# Mutating a nanobody against a bacterial DUF433 protein

The target was a bacterial DUF433 domain-containing protein. Its site combined an N-terminal loop with hydrophobic helical surface, bordered by charged side chains.

Target sequence: MARYLRAPKTSAQRLELGQYIVADPKICHGKPTFKGTRIMVWQILEELERGMLVDAIVQAWGGKVSRAAVAESMQLARLSLLDENGRLRHPEPTLAAA

Starting nanobody (VHH) sequence: QVQLVESGGGVVQAGGSLRLSCAASGSISSALYLAWYRQAPGNVRRLVAAIITLTKTINYEDSVRGRFTISRDNAENTVSLQMNSLKPEDTAIYYCNVTLFILALGSVRQSWGQGTQVTVSS

A model of the two together, with the target as the first chain:
Amino acid sequence: MARYLRAPKTSAQRLELGQYIVADPKICHGKPTFKGTRIMVWQILEELERGMLVDAIVQAWGGKVSRAAVAESMQLARLSLLDENGRLRHPEPTLAAA
Amino acid sequence: QVQLVESGGGVVQAGGSLRLSCAASGSISSALYLAWYRQAPGNVRRLVAAIITLTKTINYEDSVRGRFTISRDNAENTVSLQMNSLKPEDTAIYYCNVTLFILALGSVRQSWGQGTQVTVSS
């Protein structure tokens, strides 16, 4: 008899998060990466933070992360940080009282 | 963590309609992936419909395409599933799923509802 499994608290499934970005539990512990690579979105955001130009980032990764993919990484960050009116989103309300 | 509560399930005759609603305790406007899954007795949980925010695409399981419509309402913090032309094989527990990107961690977080039963009698 097949065992009925409860819905897990975390997914073990590959998630398509955008045209270029996935979260695959088998790749980088499920952190967002670019499709077909082990390059994490966080790495691209960090390179932008250091002042690298987009074309330099594309060249540094051998074209594995296109200009459009870099743009999608920035869109993902903006969506997470700001609401539709441009206001900061609040993180989960924990530790705010410290 | 966003809490999700499904509603709108019930018993309906074949050919009927139901609208499921998934209310979120917090904003879903930042959600990257919003979905409905279902689990029939003795089966694994399977994707029914999903919205991918960054591409603005909607994916449906083949067996529900043209009959079911997933939608989101960011102002009301809800994800809905309109189910038309219901068949007995649509009988299942339906689960809402939302995936957020946690910028500070560079990771994703999924939230699941408790489920709502849909029973379609012939």
């Amino acid at each position: 008899m097949a065992r009925y499994l409860r819905a897990p608290k975390t997914s073990a499934q590959r998630l398509e998060l955008g045209q270029y970005i996935v979260a695959d539990p088998k790749i980088c512990h499920g952190k967002p990466t670019f499709k077909g690579t082990r390059i994490m979105v966080w790495q691209i955001l960090e390179e932008l933070e250091r002042g690298m130009l987009v074309d330099a980032i594309v060249q540094a990764w051998g074209g594995k992360v296109s200009r459009a993919a870099v743009a999608e990484s920035m869109q993902l960050a903006r969506l997470s940080l700001l609401d539709e009116n441009g206001r900061l989103r609040h993180p989960e309300p924990t530790l705010a009282a410290a | 963590q966003v809490q999700l509560v499904e509603s709108g399930g019930g018993v309906v005759q074949a050919g009927g309609s139901l609208r499921l609603s998934c209310a979120a305790s917090g904003s879903i406007s930042s959600a990257l992936y919003l979905a409905w899954y279902r689990q029939a007795p003795g089966n694994v949980r399977r994707l029914v419909a999903a919205i991918i925010t960054l591409t603005k695409t909607i994916n449906y399981e083949d067996s529900v395409r043209g009959r079911f419509t997933i939608s989101r309402d960011n102002a009301e913090n809800t994800v809905s599933l309109q189910m038309n032309s219901l068949k007995p094989e649509d009988t299942a527990i339906y689960y809402c799923n939302v995936t957020l990107f946690i910028l500070a961690l560079g990771s994703v977080r999924q939230s699941w509802g408790q489920g709502t039963q849909v029973t379609v009698s012939s």

Every structure and binding effect described here was computed, not measured. Numbering is sequential along each chain rather than by an antibody scheme, and all mutations were in the binder. Each candidate was built on the incumbent, the best design so far.

## G to R at position 106

G106 in CDR3 grazed target K31, P32 and W42. With arginine there, binding was expected to decrease relative to the incumbent. R106 lay against target W42 and formed a salt bridge with E46, but binder I52, L103 and V108 each lost a hydrophobic contact. Accommodating the long side chain probably cost more than it gained.

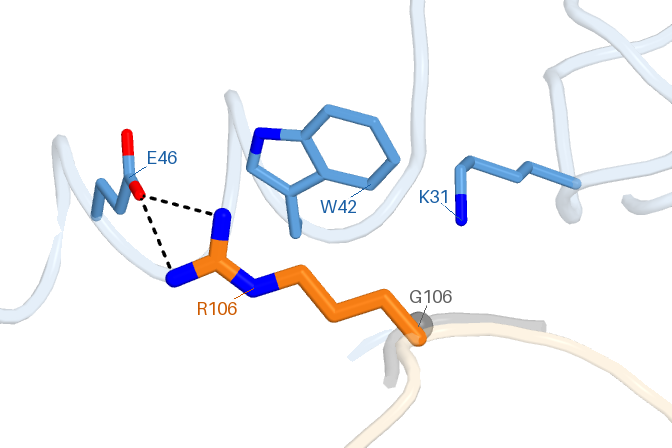
G to R at position 106, with the old residue gray, the new one orange, and target K31, W42 and E46 blue. Here and below, any dashes link polar atoms that lie close in one sampled model; the text follows the consensus of the predictions, so the two can differ.

## S to P at position 27

S27 in CDR1 only brushed target R89. Benchmarked against the incumbent, the candidate ranked about equally for predicted binding and was not kept. P27 made no lasting target contact, suggesting a peripheral position.

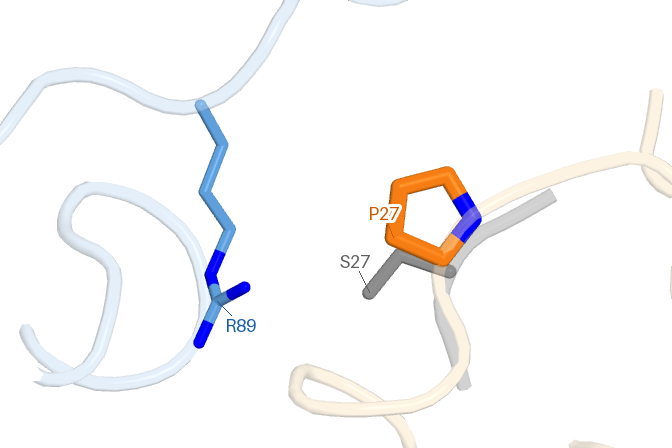
S to P at position 27, with target R89.

## L to E at position 32

L32 in CDR1 rested on target L17 and L76. With glutamate in place, predicted binding fell sharply. No reliable pose emerged, but burying a charge between leucines was a likely penalty.

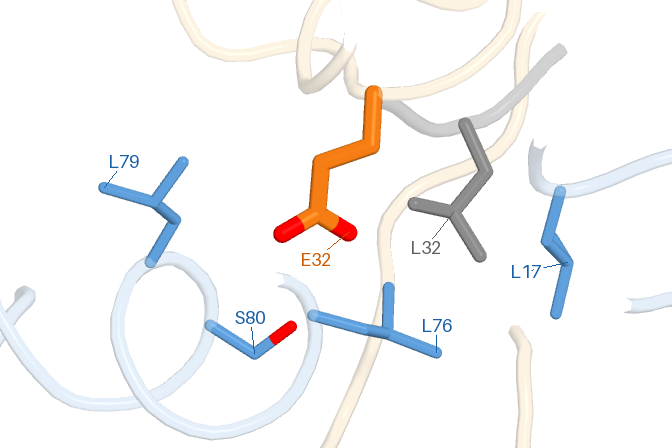
L to E at position 32, with target L17, L76, L79 and S80.

## L to F at position 103

L103 in CDR3 sat against target A77. Computationally, the candidate bound unfavorably compared with the incumbent. Its placement was too uncertain for contacts to explain why.

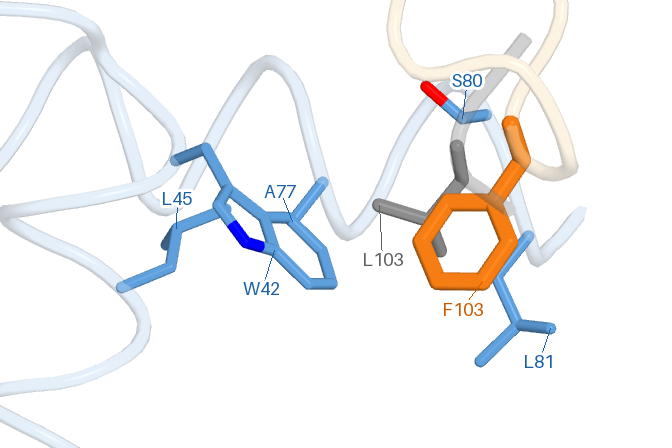
L to F at position 103, with target W42, L45, A77, S80 and L81.

## L to E at position 32 and F to V at position 101

Binder L32 touched target L17 and L76, while F101 in CDR3 covered target P32 and L76. Engineered into the incumbent, the pair greatly loosened predicted binding, and no dependable pose was found. E32 alone had already caused a large drop, so the effect of V101 remained unknown.

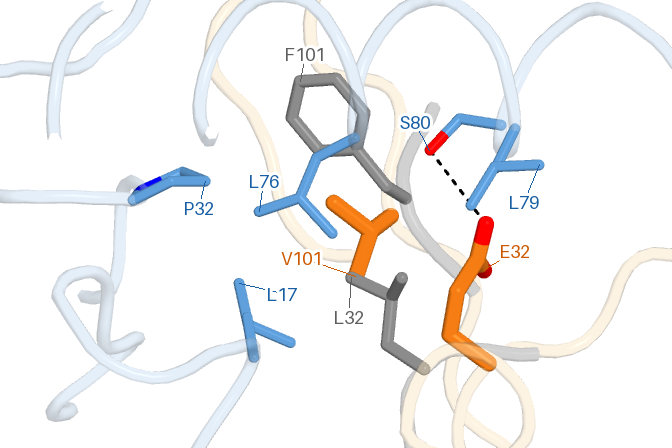
L to E at position 32 and F to V at position 101, with target L17, P32 and L76.

## Y to W at position 33

Y33 in CDR1 leaned on target L15. Modeling suggested that the binder roughly retained its affinity with tryptophan, and the incumbent stayed. W33 met the same leucine, so either aromatic side chain apparently sufficed.

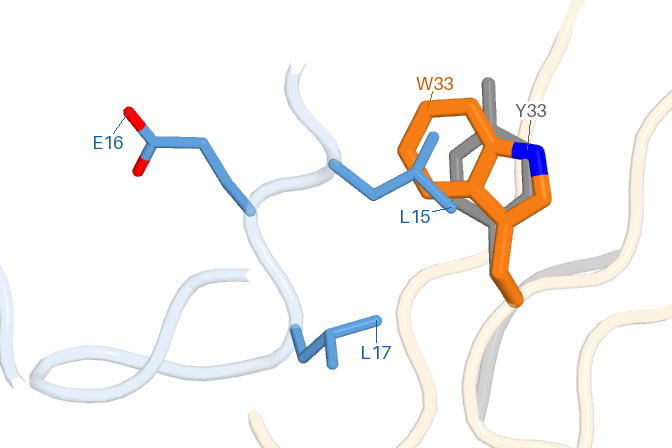
Y to W at position 33, with target L15, E16 and L17.

## G to M at position 106

Binder G106 made only glancing contact with target K31, P32 and W42. Once methionine was introduced, binding was expected to decrease. The complex could not be modeled with confidence. Since arginine had also fared worse, this loop may have needed the small size or backbone freedom of glycine.

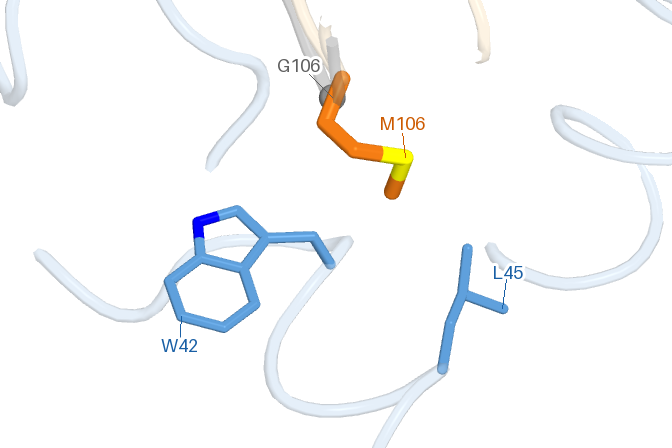
G to M at position 106, with target W42 and L45.

## L to V at position 32

Binder L32 lay against target L17 and L76. Set against the incumbent, the valine candidate ranked far higher for predicted binding and replaced it.

V32 nestled against target L76 and L79. Binder framework R45 gained a backbone hydrogen bond to target Q13, while binder L54 drew away from target L17 and G18. The shorter side chain may have let the nanobody seat better while staying nonpolar, unlike glutamate.

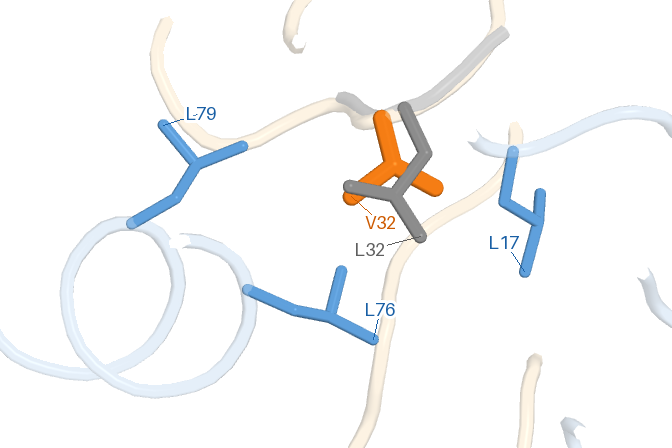
L to V at position 32, with target L17, L76 and L79.

## S to G at position 30

S30 in CDR1 pressed against target R89. With glycine in place, predicted binding rose, and the mutation was carried forward with V32. G30 merely skimmed target L79 and R89, but binder L103 gained a backbone hydrogen bond to target S80. Removing the side chain possibly let CDR3 settle closer to the helix.

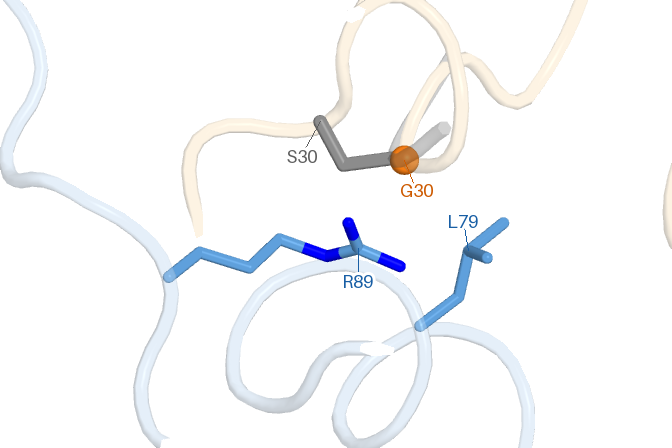
S to G at position 30, with target L79 and R89.

## I to N at position 52 and R to N at position 109

I52 in CDR2 contacted target E16 and L17, and R109 in CDR3 formed a salt bridge with target E92. In the calculations, the double mutant bound less favorably than the incumbent.

N52 hydrogen-bonded to the backbone of target E16 and L17, and binder L54, F101 and V108 gained contacts, but N109 had no steady partner. Losing the salt bridge or the nonpolar isoleucine could have outweighed those gains, though neither mutation was tested alone.

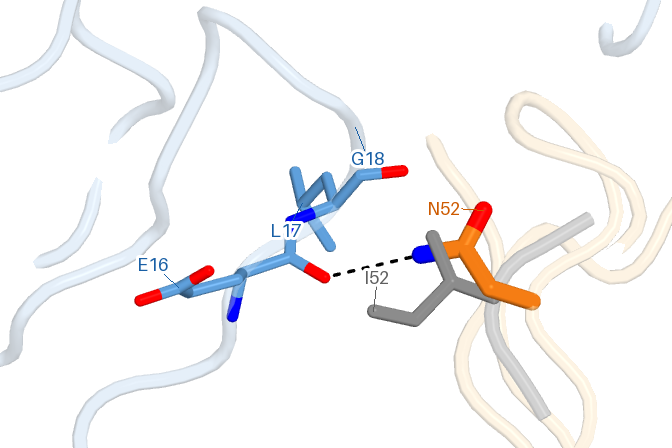
I to N at position 52, with target E16, L17 and G18.

## G to L at position 30

Binder G30 scarcely reached target L79 and R89. Built into the incumbent, leucine greatly loosened predicted binding. L30 contacted target L79, L82, D83 and R89, but the pose shifted. The hydrogen bonds from binder S29 to target R89 and binder L103 to target S80 disappeared, as did a contact between binder V32 and target L17. Bulk here seemed to pry the interface out of position, consistent with the advantage of glycine over serine.

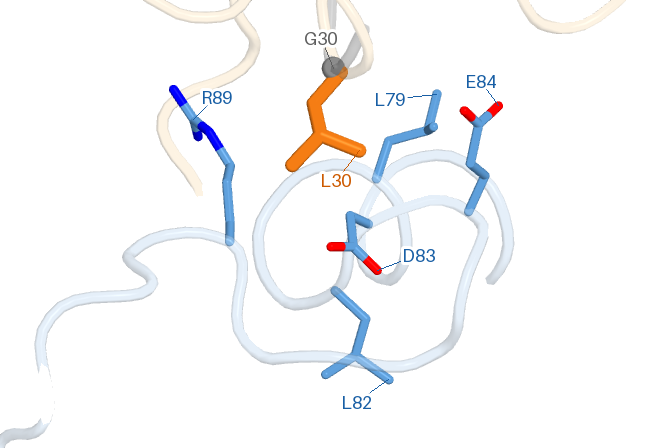
G to L at position 30, with target L79, L82, D83 and R89.

## L to F at position 103, alongside G30 and V32

Binder L103 now touched target A77 and made a backbone hydrogen bond to S80. Modeling indicated that affinity was about retained with phenylalanine, so leucine stayed. F103 kept both interactions and also reached target L45 and L81. The same mutation had ranked lower in the starting design, suggesting that the CDR1 changes helped accommodate the ring.

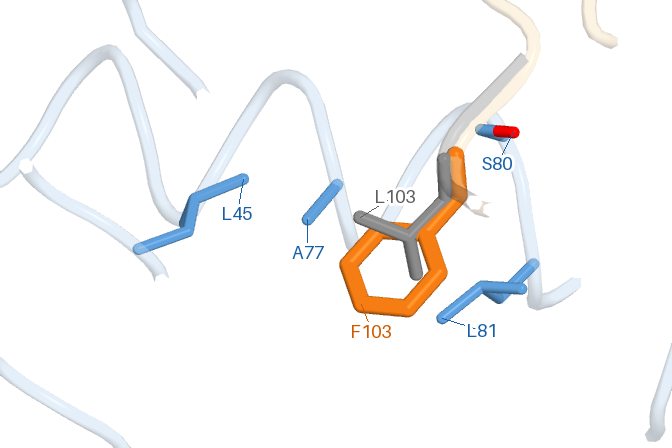
L to F at position 103, with target L45, A77, S80 and L81.

## L to D at position 103

Binder L103 still engaged target A77 and S80. With aspartate substituted, binding was expected to decrease steeply. D103 only grazed target S80 and H90, and the pose moved. Despite some new contacts elsewhere, binder V32 left target L76 and L79, and binder S29 lost its bond to target R89. A short, charged side chain probably suited this hydrophobic patch poorly.

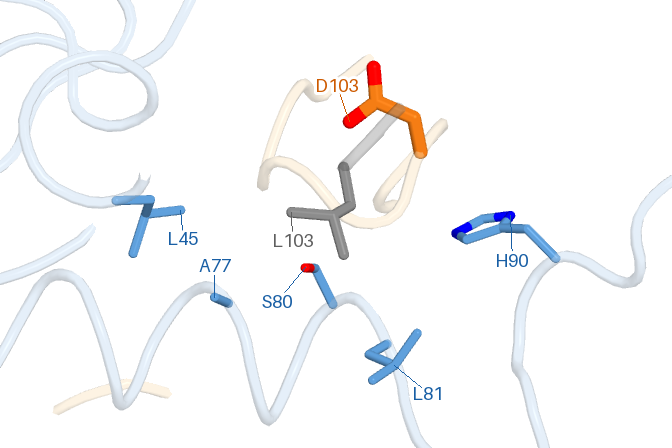
L to D at position 103, with target L45, A77, S80, L81 and H90.

## L to K at position 100 and L to Y at position 103

In CDR3, L100 hardly touched target E92, while L103 met target A77 and S80. Benchmarked against the incumbent, the candidate ranked higher for predicted binding, and both mutations were kept.

K100 formed a salt bridge with target E92. Y103 lay against target L45, A77 and L81, kept the backbone bond to S80, and hydrogen-bonded to E49. Phenylalanine had made similar packing without benefit, so the new polar interactions were the likely source of the gain, although their shares could not be separated.

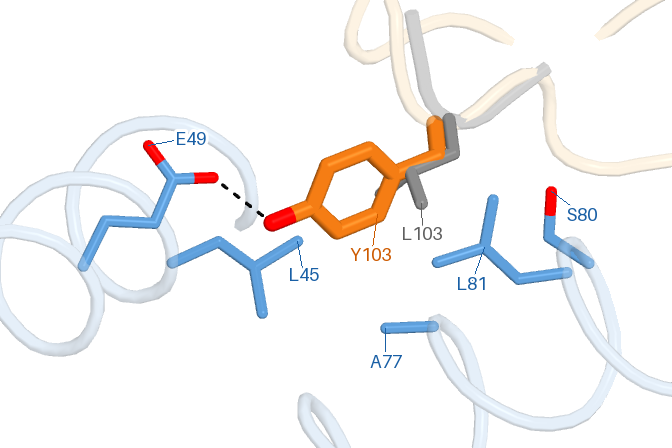
L to Y at position 103, with target L45, E49, A77, S80 and L81.

## L to M at position 105

L105 in CDR3 made a backbone hydrogen bond to target K31. With methionine in place, predicted binding stayed about level, and the incumbent stood. M105 kept the bond, which presumably depended little on the side chain.

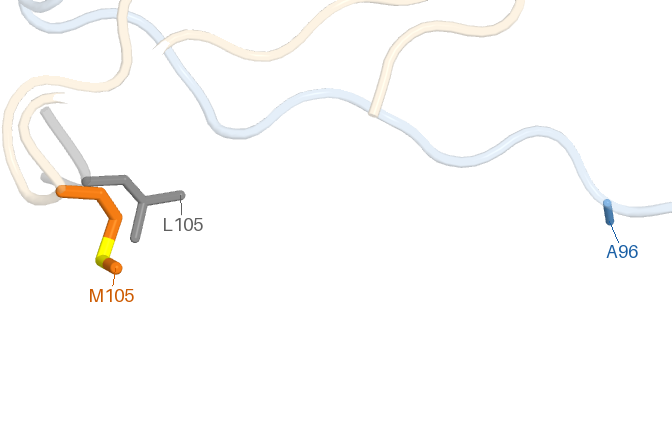
L to M at position 105, with target A96.

## V to L at position 108

V108 in CDR3 rested on target A23 and P32. Computationally, the candidate bound comparably to the incumbent and was not adopted. L108 additionally reached target L17, but binder Q110 lost contact with target L15, plausibly an even trade.

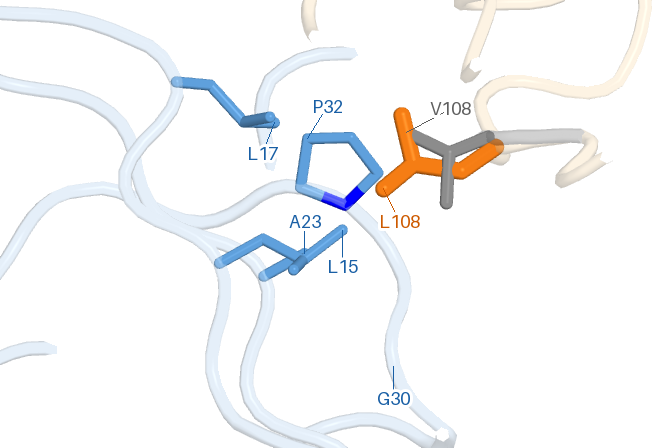
V to L at position 108, with target L15, L17, A23 and P32.

## The resulting design

The best design carried S to G at position 30, L to V at position 32, L to K at position 100 and L to Y at position 103. Its predicted binding was far better than that of the starting nanobody, and its interface was modeled with confidence.

Final sequence: QVQLVESGGGVVQAGGSLRLSCAASGSISGAVYLAWYRQAPGNVRRLVAAIITLTKTINYEDSVRGRFTISRDNAENTVSLQMNSLKPEDTAIYYCNVTKFIYALGSVRQSWGQGTQVTVSS

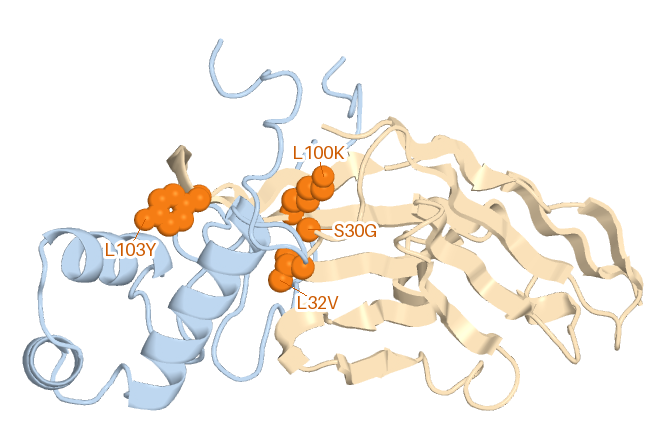
The final complex, with the target pale blue, the binder pale orange and the mutated side chains as orange spheres.

## What the predictions favored

The predictions favored a closely fitted hydrophobic center. Compact, nonpolar binder V32 sat against target L17, L76 and L79, with binder L54 and F101 also covering L76. Position 103 accepted leucine or, once G30 and V32 were present, an aromatic ring. Either tyrosine or tryptophan at position 33 served to cover target L15.

Around that center, the preferred design paired binder K100 and R109 with target E92, binder Y103 with target E49, and binder S29 with target R89. Backbone hydrogen bonds reached target Q13, K31 and S80.

The predictions argued against acidic residues at binder positions 32 and 103, against bulky replacements for the glycines at 30 and 106, and against changing I52 and R109 together to asparagine. Extra contacts at one position were of little use when they displaced the surrounding interface.